Reading a minibinder interface on a Hint domain

Target, a Hedgehog/Intein (Hint) domain-containing protein from Alphaproteobacteria: MPILDIFDDHHNGLTGPICGGFDVTPDDATDLPQMTRGVMVGSVGDVAVVLKSGDAITLPALSPGVIYPVRITRVLATGTTASGIKGLI

Starting minibinder, 79 residues: SRYLVVISAEYKDENGKNRFRLFEFESESSDEVEYEDEDFTITGRIYREGGYLFGEFTVEAKDYPVEIDTLNAVVRLND

A model of the two together, with the target as the first chain:
């Protein structure tokens, strides 16, 4: 029996539970498939990102097992040393 | 430490320029969570609802009032 999601036709707000995710291949030229609500890494390292504002920053020394609640549109290859990066939505 | 708190803040500085800060800190207390650095004071609390941990936090700049545009937080138990 399929599981019904009674919120299928509702927008998932910024404070709602994480309900999806995708693998990230860092790329200087390509936006993520969706703007994130969070980011995780598989290895300790830096993650260079473009924020919702359009500003580019480096998130330093992110750790596995932590959800970083950031709204990003791109993960840059230049400046990213972490691997196993996941975008969460 | 019992809790890990991660907070992202998007704000406008005193000149109206967009800024971003990521805070990552531990707290022993759920009722009186406190963090302070050179620029900011953070106060708040952690509570459970529906089997999930939630946090309510206030982030205040020390030198000038700043306009916080977006504040997001994640809280988890440490092992």
């Amino acid at each position: 029996m399929p599981i019904l999601d009674i919120f299928d036709d509702h927008h998932n707000g910024l404070t709602g539970p994480i309900c999806g995710g995708f693998d990230v291949t860092p790329d200087d030229a390509t936006d993520l498939p969706q703007m994130t609500r969070g980011v995780m890494v598989g290895s300790v390292g830096d993650v260079a990102v473009v924020l919702k504002s359009g500003d580019a920053i480096t998130l330093p020394a992110l750790s596995p097992g932590v959800i970083y609640p950031v709204r990003i549109t791109r993960v840059l290859a230049t400046g990213t040393t972490a691997s196993g990066i996941k975008g969460l939505i | 430490s019992r809790y890990l708190v991660v907070i992202s803040a998007e704000y406008k500085d005193e000149n109206g320029k967009n800024r971003f800060r990521l805070f990552e800190f531990e707290s022993e207390s759920s009722d009186e969570v406190e963090y302070e650095d050179e620029d900011f004071t953070i106060t708040g609390r952690i509570y459970r609802e529906g089997g999930y941990l939630f946090g309510e936090f206030t982030v205040e700049a020390k030198d000038y009032p700043v306009e916080i545009d977006t504040l997001n937080a994640v809280v988890r138990l440490n092992d």

The target's site combines strand residues Leu51, Asp55, Ile57 and Leu59 with loop residues Thr15, Pro17, Ser53, Leu62 and the stretch from Gly65 to Arg71. Every substitution is made in the binder, and each step builds on the running best. All structures and binding effects here are computed, and only experiments could confirm them.

What happens with alanine in place of Val6 on strand 1 and tyrosine in place of Phe20 on strand 2? The pair scores far below the start. Val6 lay against target Tyr68 and Pro69, and Phe20 against target Leu51, Ile57, Leu59 and Val70. The variant cannot be placed reliably. Lost bulk or a hydroxyl among hydrophobic residues could be responsible.

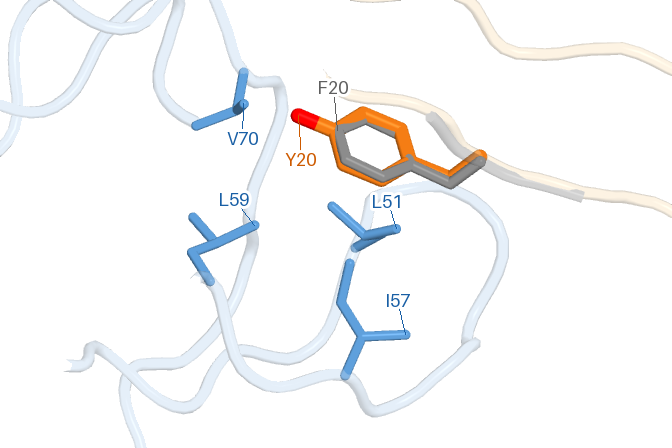
Tyrosine (orange) in place of Phe20 (gray), with target Leu51, Ile57, Leu59 and Val70 (blue). The close-ups each come from a single predicted structure, whose polar contacts are dashed; the discussion ignores those that don't recur across predictions.

How does histidine in place of Asn72, on strand 6, fare? Predicted affinity decreases. Asn72 only grazed target Leu14 and Pro69, and the histidine variant's placement is uncertain, so the contacts offer little explanation.

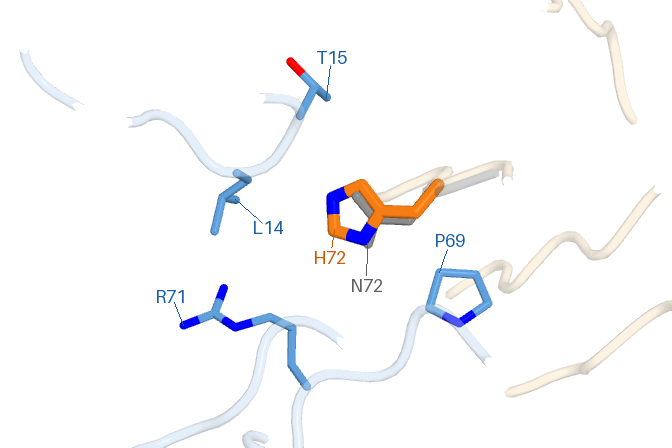
Histidine in place of Asn72, with target Leu14, Thr15, Pro69 and Arg71.

What about phenylalanine in place of both Ser8 on strand 1 and Arg76 on strand 6? This is predicted to diminish binding. The original residues hydrogen-bonded to the target backbone at Pro69 and Gly65, respectively. Phe8 instead meets target Leu51, Ile57, Pro69 and Val70, and Phe76 meets target Val66 and Ile67. The added hydrophobic contact apparently cannot repay losing both bonds, along with binder Leu4's contact with target Val66 and Phe20's with target Val70.

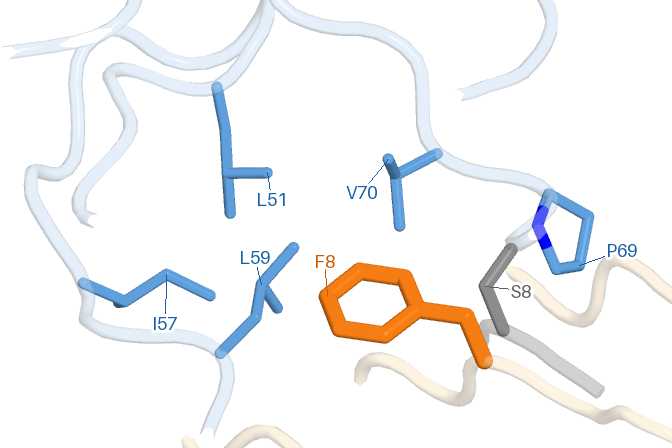
Phenylalanine in place of Ser8, with target Leu51, Ile57, Leu59, Pro69 and Val70.

What does serine in place of Val74, on strand 6, do? It scores above the start and becomes the running best. Valine rested against target Ile67 and Pro69. As the binder repositions, serine keeps both contacts and adds a hydrogen bond to the Ile67 backbone, the likely source of the gain.

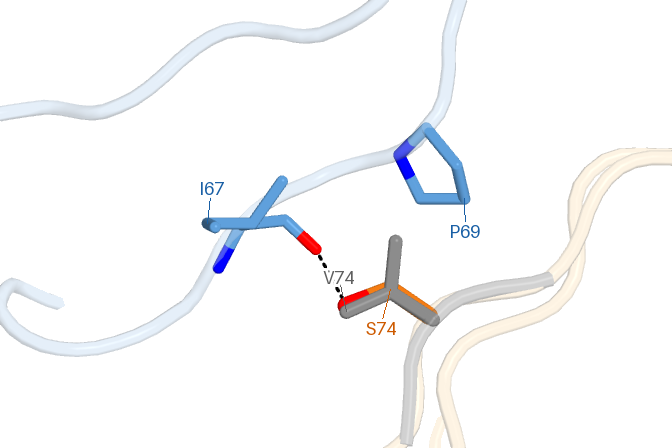
Serine in place of Val74 beside target Ile67 and Pro69, with the old binder overlaid on the new pose.

How does glutamine in place of Tyr47, on strand 4, compare? Predicted affinity holds about steady, and tyrosine stays. Its hydrogen bond to target His11 disappears as the binder moves, and glutamine finds no lasting partner, suggesting that this bond is dispensable.

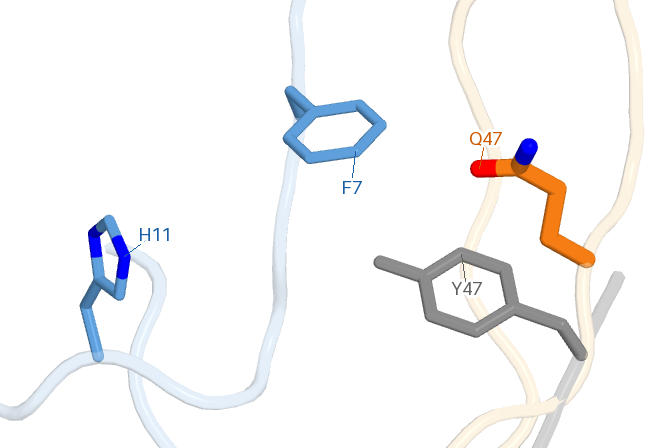
Glutamine in place of Tyr47, with target Phe7 and His11.

What follows from lysine in place of Arg76? It scores level with the running best and is not kept. Arginine's hydrogen bond to the target's Gly65 backbone gives way to a faint touch in an altered pose. That bond alone seems to add little.

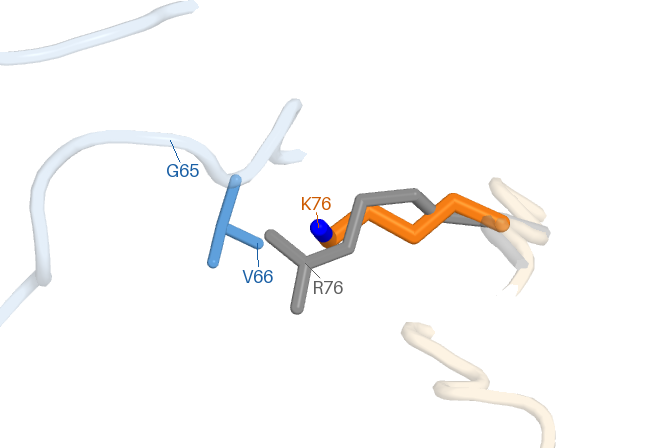
Lysine in place of Arg76, with target Gly65 and Val66.

What is the effect of isoleucine in place of Leu71, on strand 6? Predicted binding hardly changes, so leucine remains. It leaned on target His10, whereas isoleucine makes no consistent contact once the binder resettles. This contact also looks expendable.

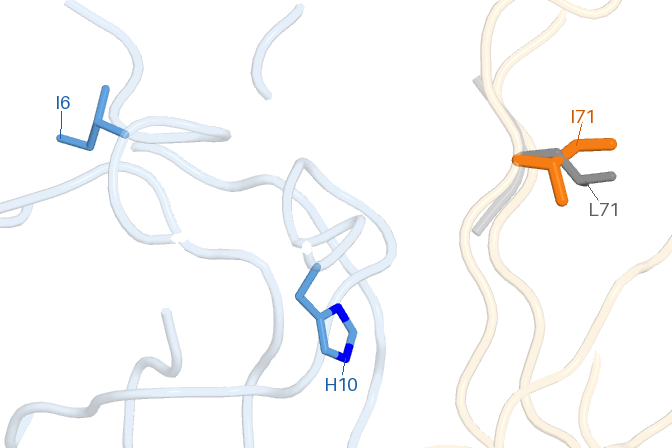
Isoleucine in place of Leu71, with target Ile6 and His10.

How does methionine in place of Val6 turn out? Predicted affinity decreases sharply. Valine sat against target Tyr68 and Pro69, but methionine yields no trustworthy complex. Taken with the earlier alanine pair, this suggests a close fit for valine's compact, branched shape, though only methionine is tested alone.

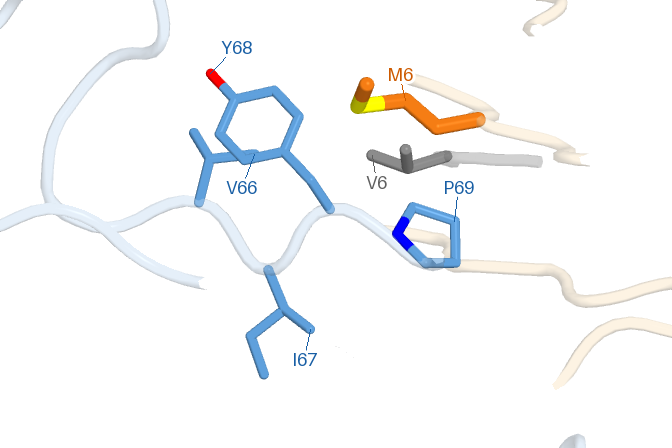
Methionine in place of Val6, with target Val66, Ile67, Tyr68 and Pro69.

And methionine in place of Leu22, on strand 2? The variant scores about the same and is set aside. Both side chains touch target Tyr68, although the binder moves and its Val6 loses that ring. Either hydrophobic residue appears to serve here.

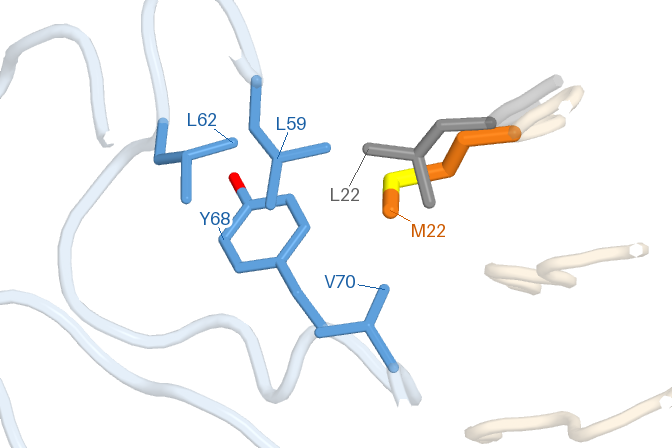
Methionine in place of Leu22, with target Leu59, Leu62, Tyr68 and Val70.

What comes of leucine in place of Ser8? It is predicted to diminish binding greatly. Leucine's side chain cannot reproduce serine's hydrogen bond to the target's Pro69 backbone, and no dependable pose emerges. Phenylalanine also lacked that bond, so a polar group probably matters here, despite the hydrophobic surroundings.

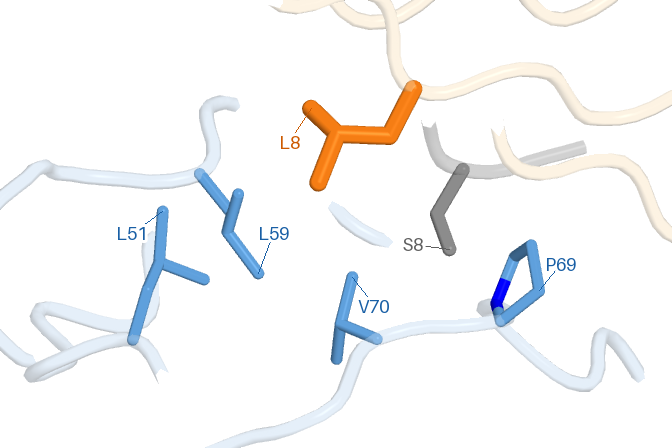
Leucine in place of Ser8, with target Leu51, Leu59, Pro69 and Val70.

Where does glutamine in place of Arg76 rank? Predicted affinity increases, making this the running best. In an adjusted pose, glutamine retains the hydrogen bond to the target's Gly65 backbone, adds another to the Ile67 backbone, and nestles against target Val66 and Ile67. Its amide can both donate and accept hydrogen bonds, which plausibly suits this exposed backbone.

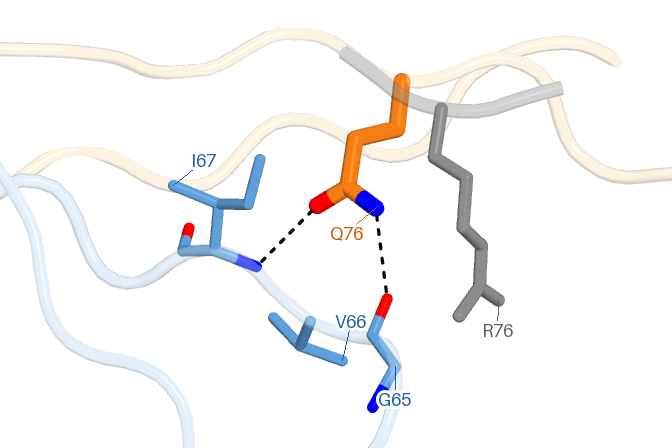
Glutamine in place of Arg76, with target Gly65, Val66 and Ile67.

What does methionine in place of Phe57, on strand 5, bring? It scores far below the running best. Neither residue holds a persistent contact with the target, so contacts do not explain the drop. The binder does move, and phenylalanine may support its fold.

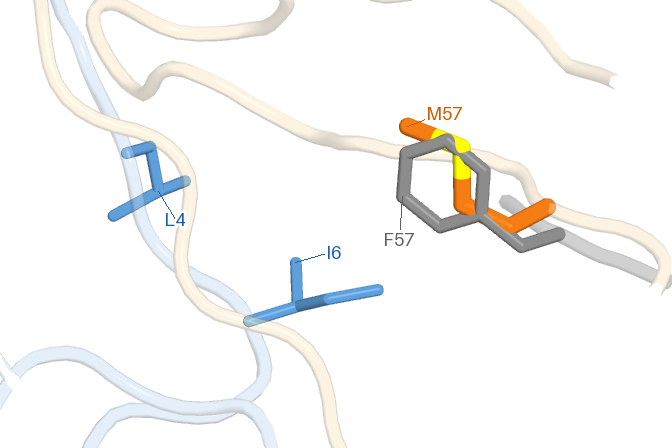
Methionine in place of Phe57, with target Leu4 and Ile6.

How does serine in place of Gln76 perform? Predicted affinity decreases steeply. Glutamine's bonds to target Gly65 and Ile67 vanish, as does its packing against Val66 and Ile67. The binder shifts, and its Glu10 leaves target Leu51. Serine is polar but probably too short to reach.

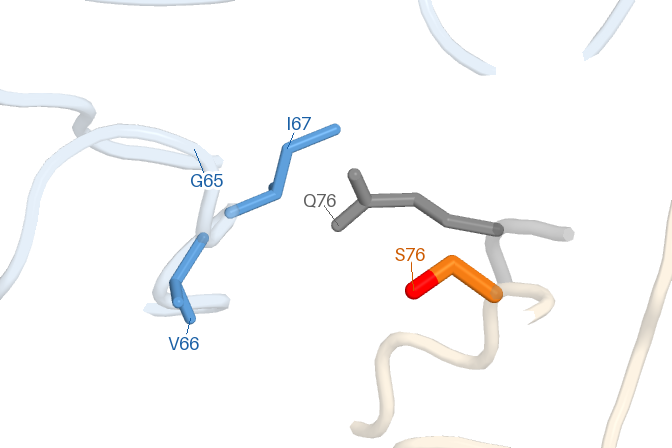
Serine in place of Gln76, with target Gly65, Val66 and Ile67.

What about aspartate in place of Glu10 on strand 1, with proline in place of Phe54 on strand 5? Together they are predicted to diminish binding. Glu10's contact with target Leu51 and Phe54's light touch on target Thr15 both go. In the changed pose, binder Ser8 gains packing against target Pro69, but Asn72 loses it, and Phe20 leaves target Leu59. Proline often disrupts strands, though neither substitution is isolated.

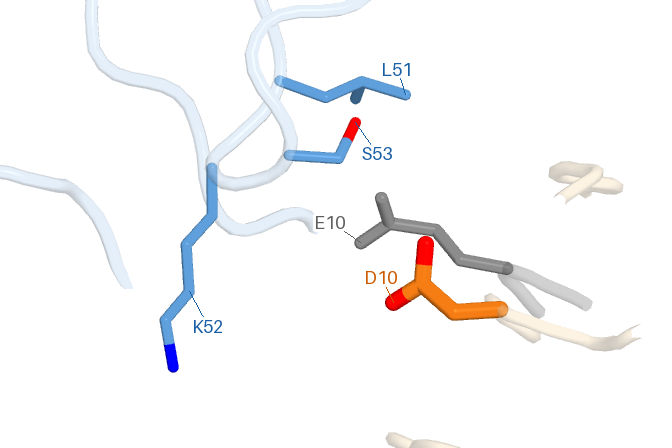
Aspartate in place of Glu10, with target Leu51, Lys52 and Ser53.

What results from tyrosine in place of Ser74 and methionine in place of Gln76? The combination scores far below the running best. The original pair hydrogen-bonded to the target backbone at Gly65 and Ile67, while the variant has no reliable placement. Tyrosine may crowd the site and methionine lacks an amide, but their effects cannot be separated.

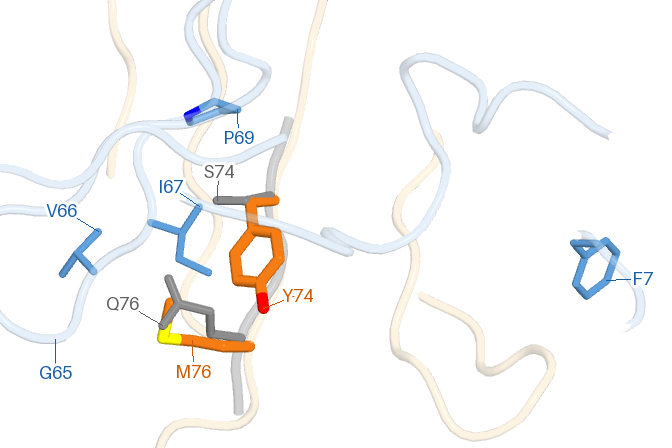
Tyrosine in place of Ser74 and methionine in place of Gln76, with target Phe7, Gly65, Val66, Ile67 and Pro69.

What happens with lysine in place of both Glu14, in a loop, and Glu24, on strand 2? The pair is predicted to boost binding and becomes the running best. Neither residue at position 14 engages the target steadily. Glu24 only brushed target Val66 and Tyr68, whereas Lys24 lies against Val66. As the binder resettles, its Ser8 gains packing against target Pro69 and its Glu10 leaves target Leu51. Lysine's long hydrocarbon stem or the changed charge may help, but the credit belongs to the pair.

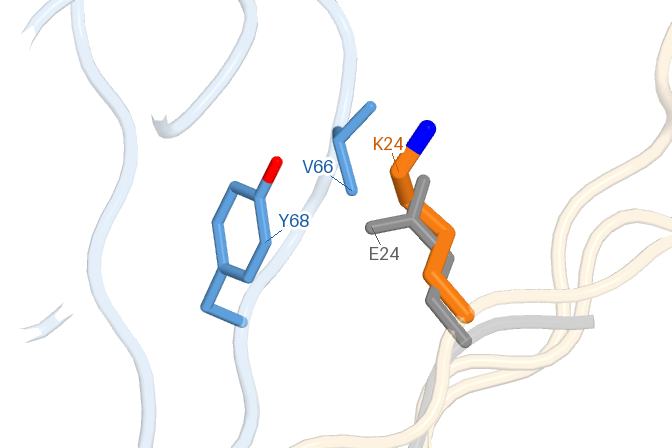
Lysine in place of Glu24, with target Val66 and Tyr68.

How does isoleucine in place of Ala73, on strand 6, compare? Predicted affinity is essentially unchanged, and alanine stays. Both merely skim target Pro69, so the extra bulk finds no new surface, while binder Ser8 loses its packing against that proline.

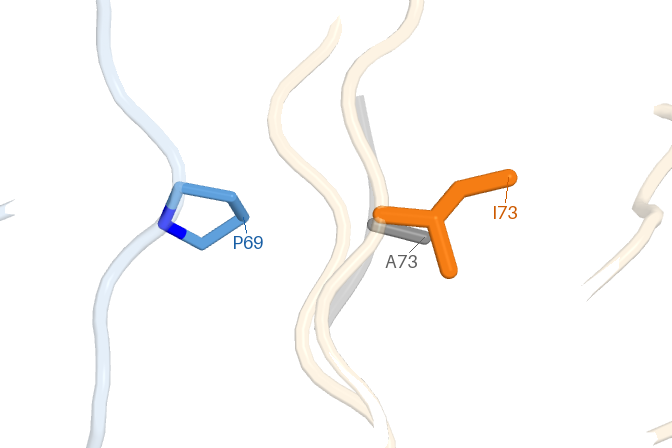
Isoleucine in place of Ala73, with target Pro69.

The overall best design carries Lys14, Lys24, Ser74 and Gln76, and scores far above the start with a confidently modelled interface.

Final sequence: SRYLVVISAEYKDKNGKNRFRLFKFESESSDEVEYEDEDFTITGRIYREGGYLFGEFTVEAKDYPVEIDTLNASVQLND

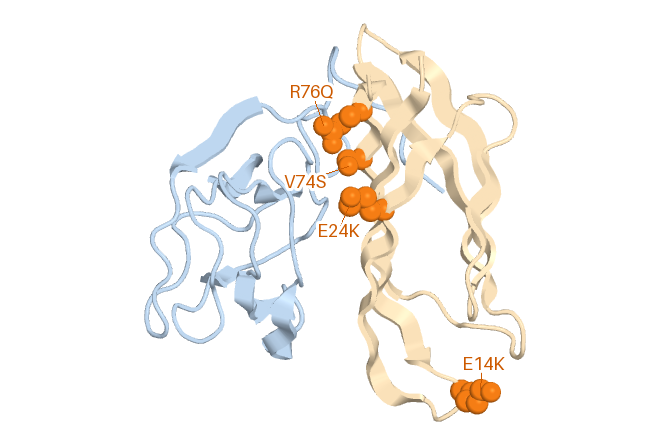
The final complex, with the target pale blue, the binder pale orange and side chains that differ from the start as orange spheres.

For this target, the predictions favor polar side chains that reach its exposed backbone: binder Ser8 at target Pro69, Ser74 at target Ile67, and Gln76 at target Gly65 and Ile67. Hydrophobic residues complete the interface, with binder Val6 against target Tyr68 and Pro69, and Phe20 across target Leu51, Ile57, Leu59 and Val70. Binder Leu4 and Lys24 cover target Val66, while binder Leu22, Tyr52 and Asn72 meet target Leu59, Pro17 and Pro69, respectively.

The predictions also favor retaining the binder's lysine pair and Phe57, while its positions 22, 47, 71 and 73 tolerate the substitutions tried. They argue against replacing the three backbone-binding residues with large hydrophobic ones, shortening Gln76 to serine, lengthening Val6 to methionine, or putting histidine at position 72.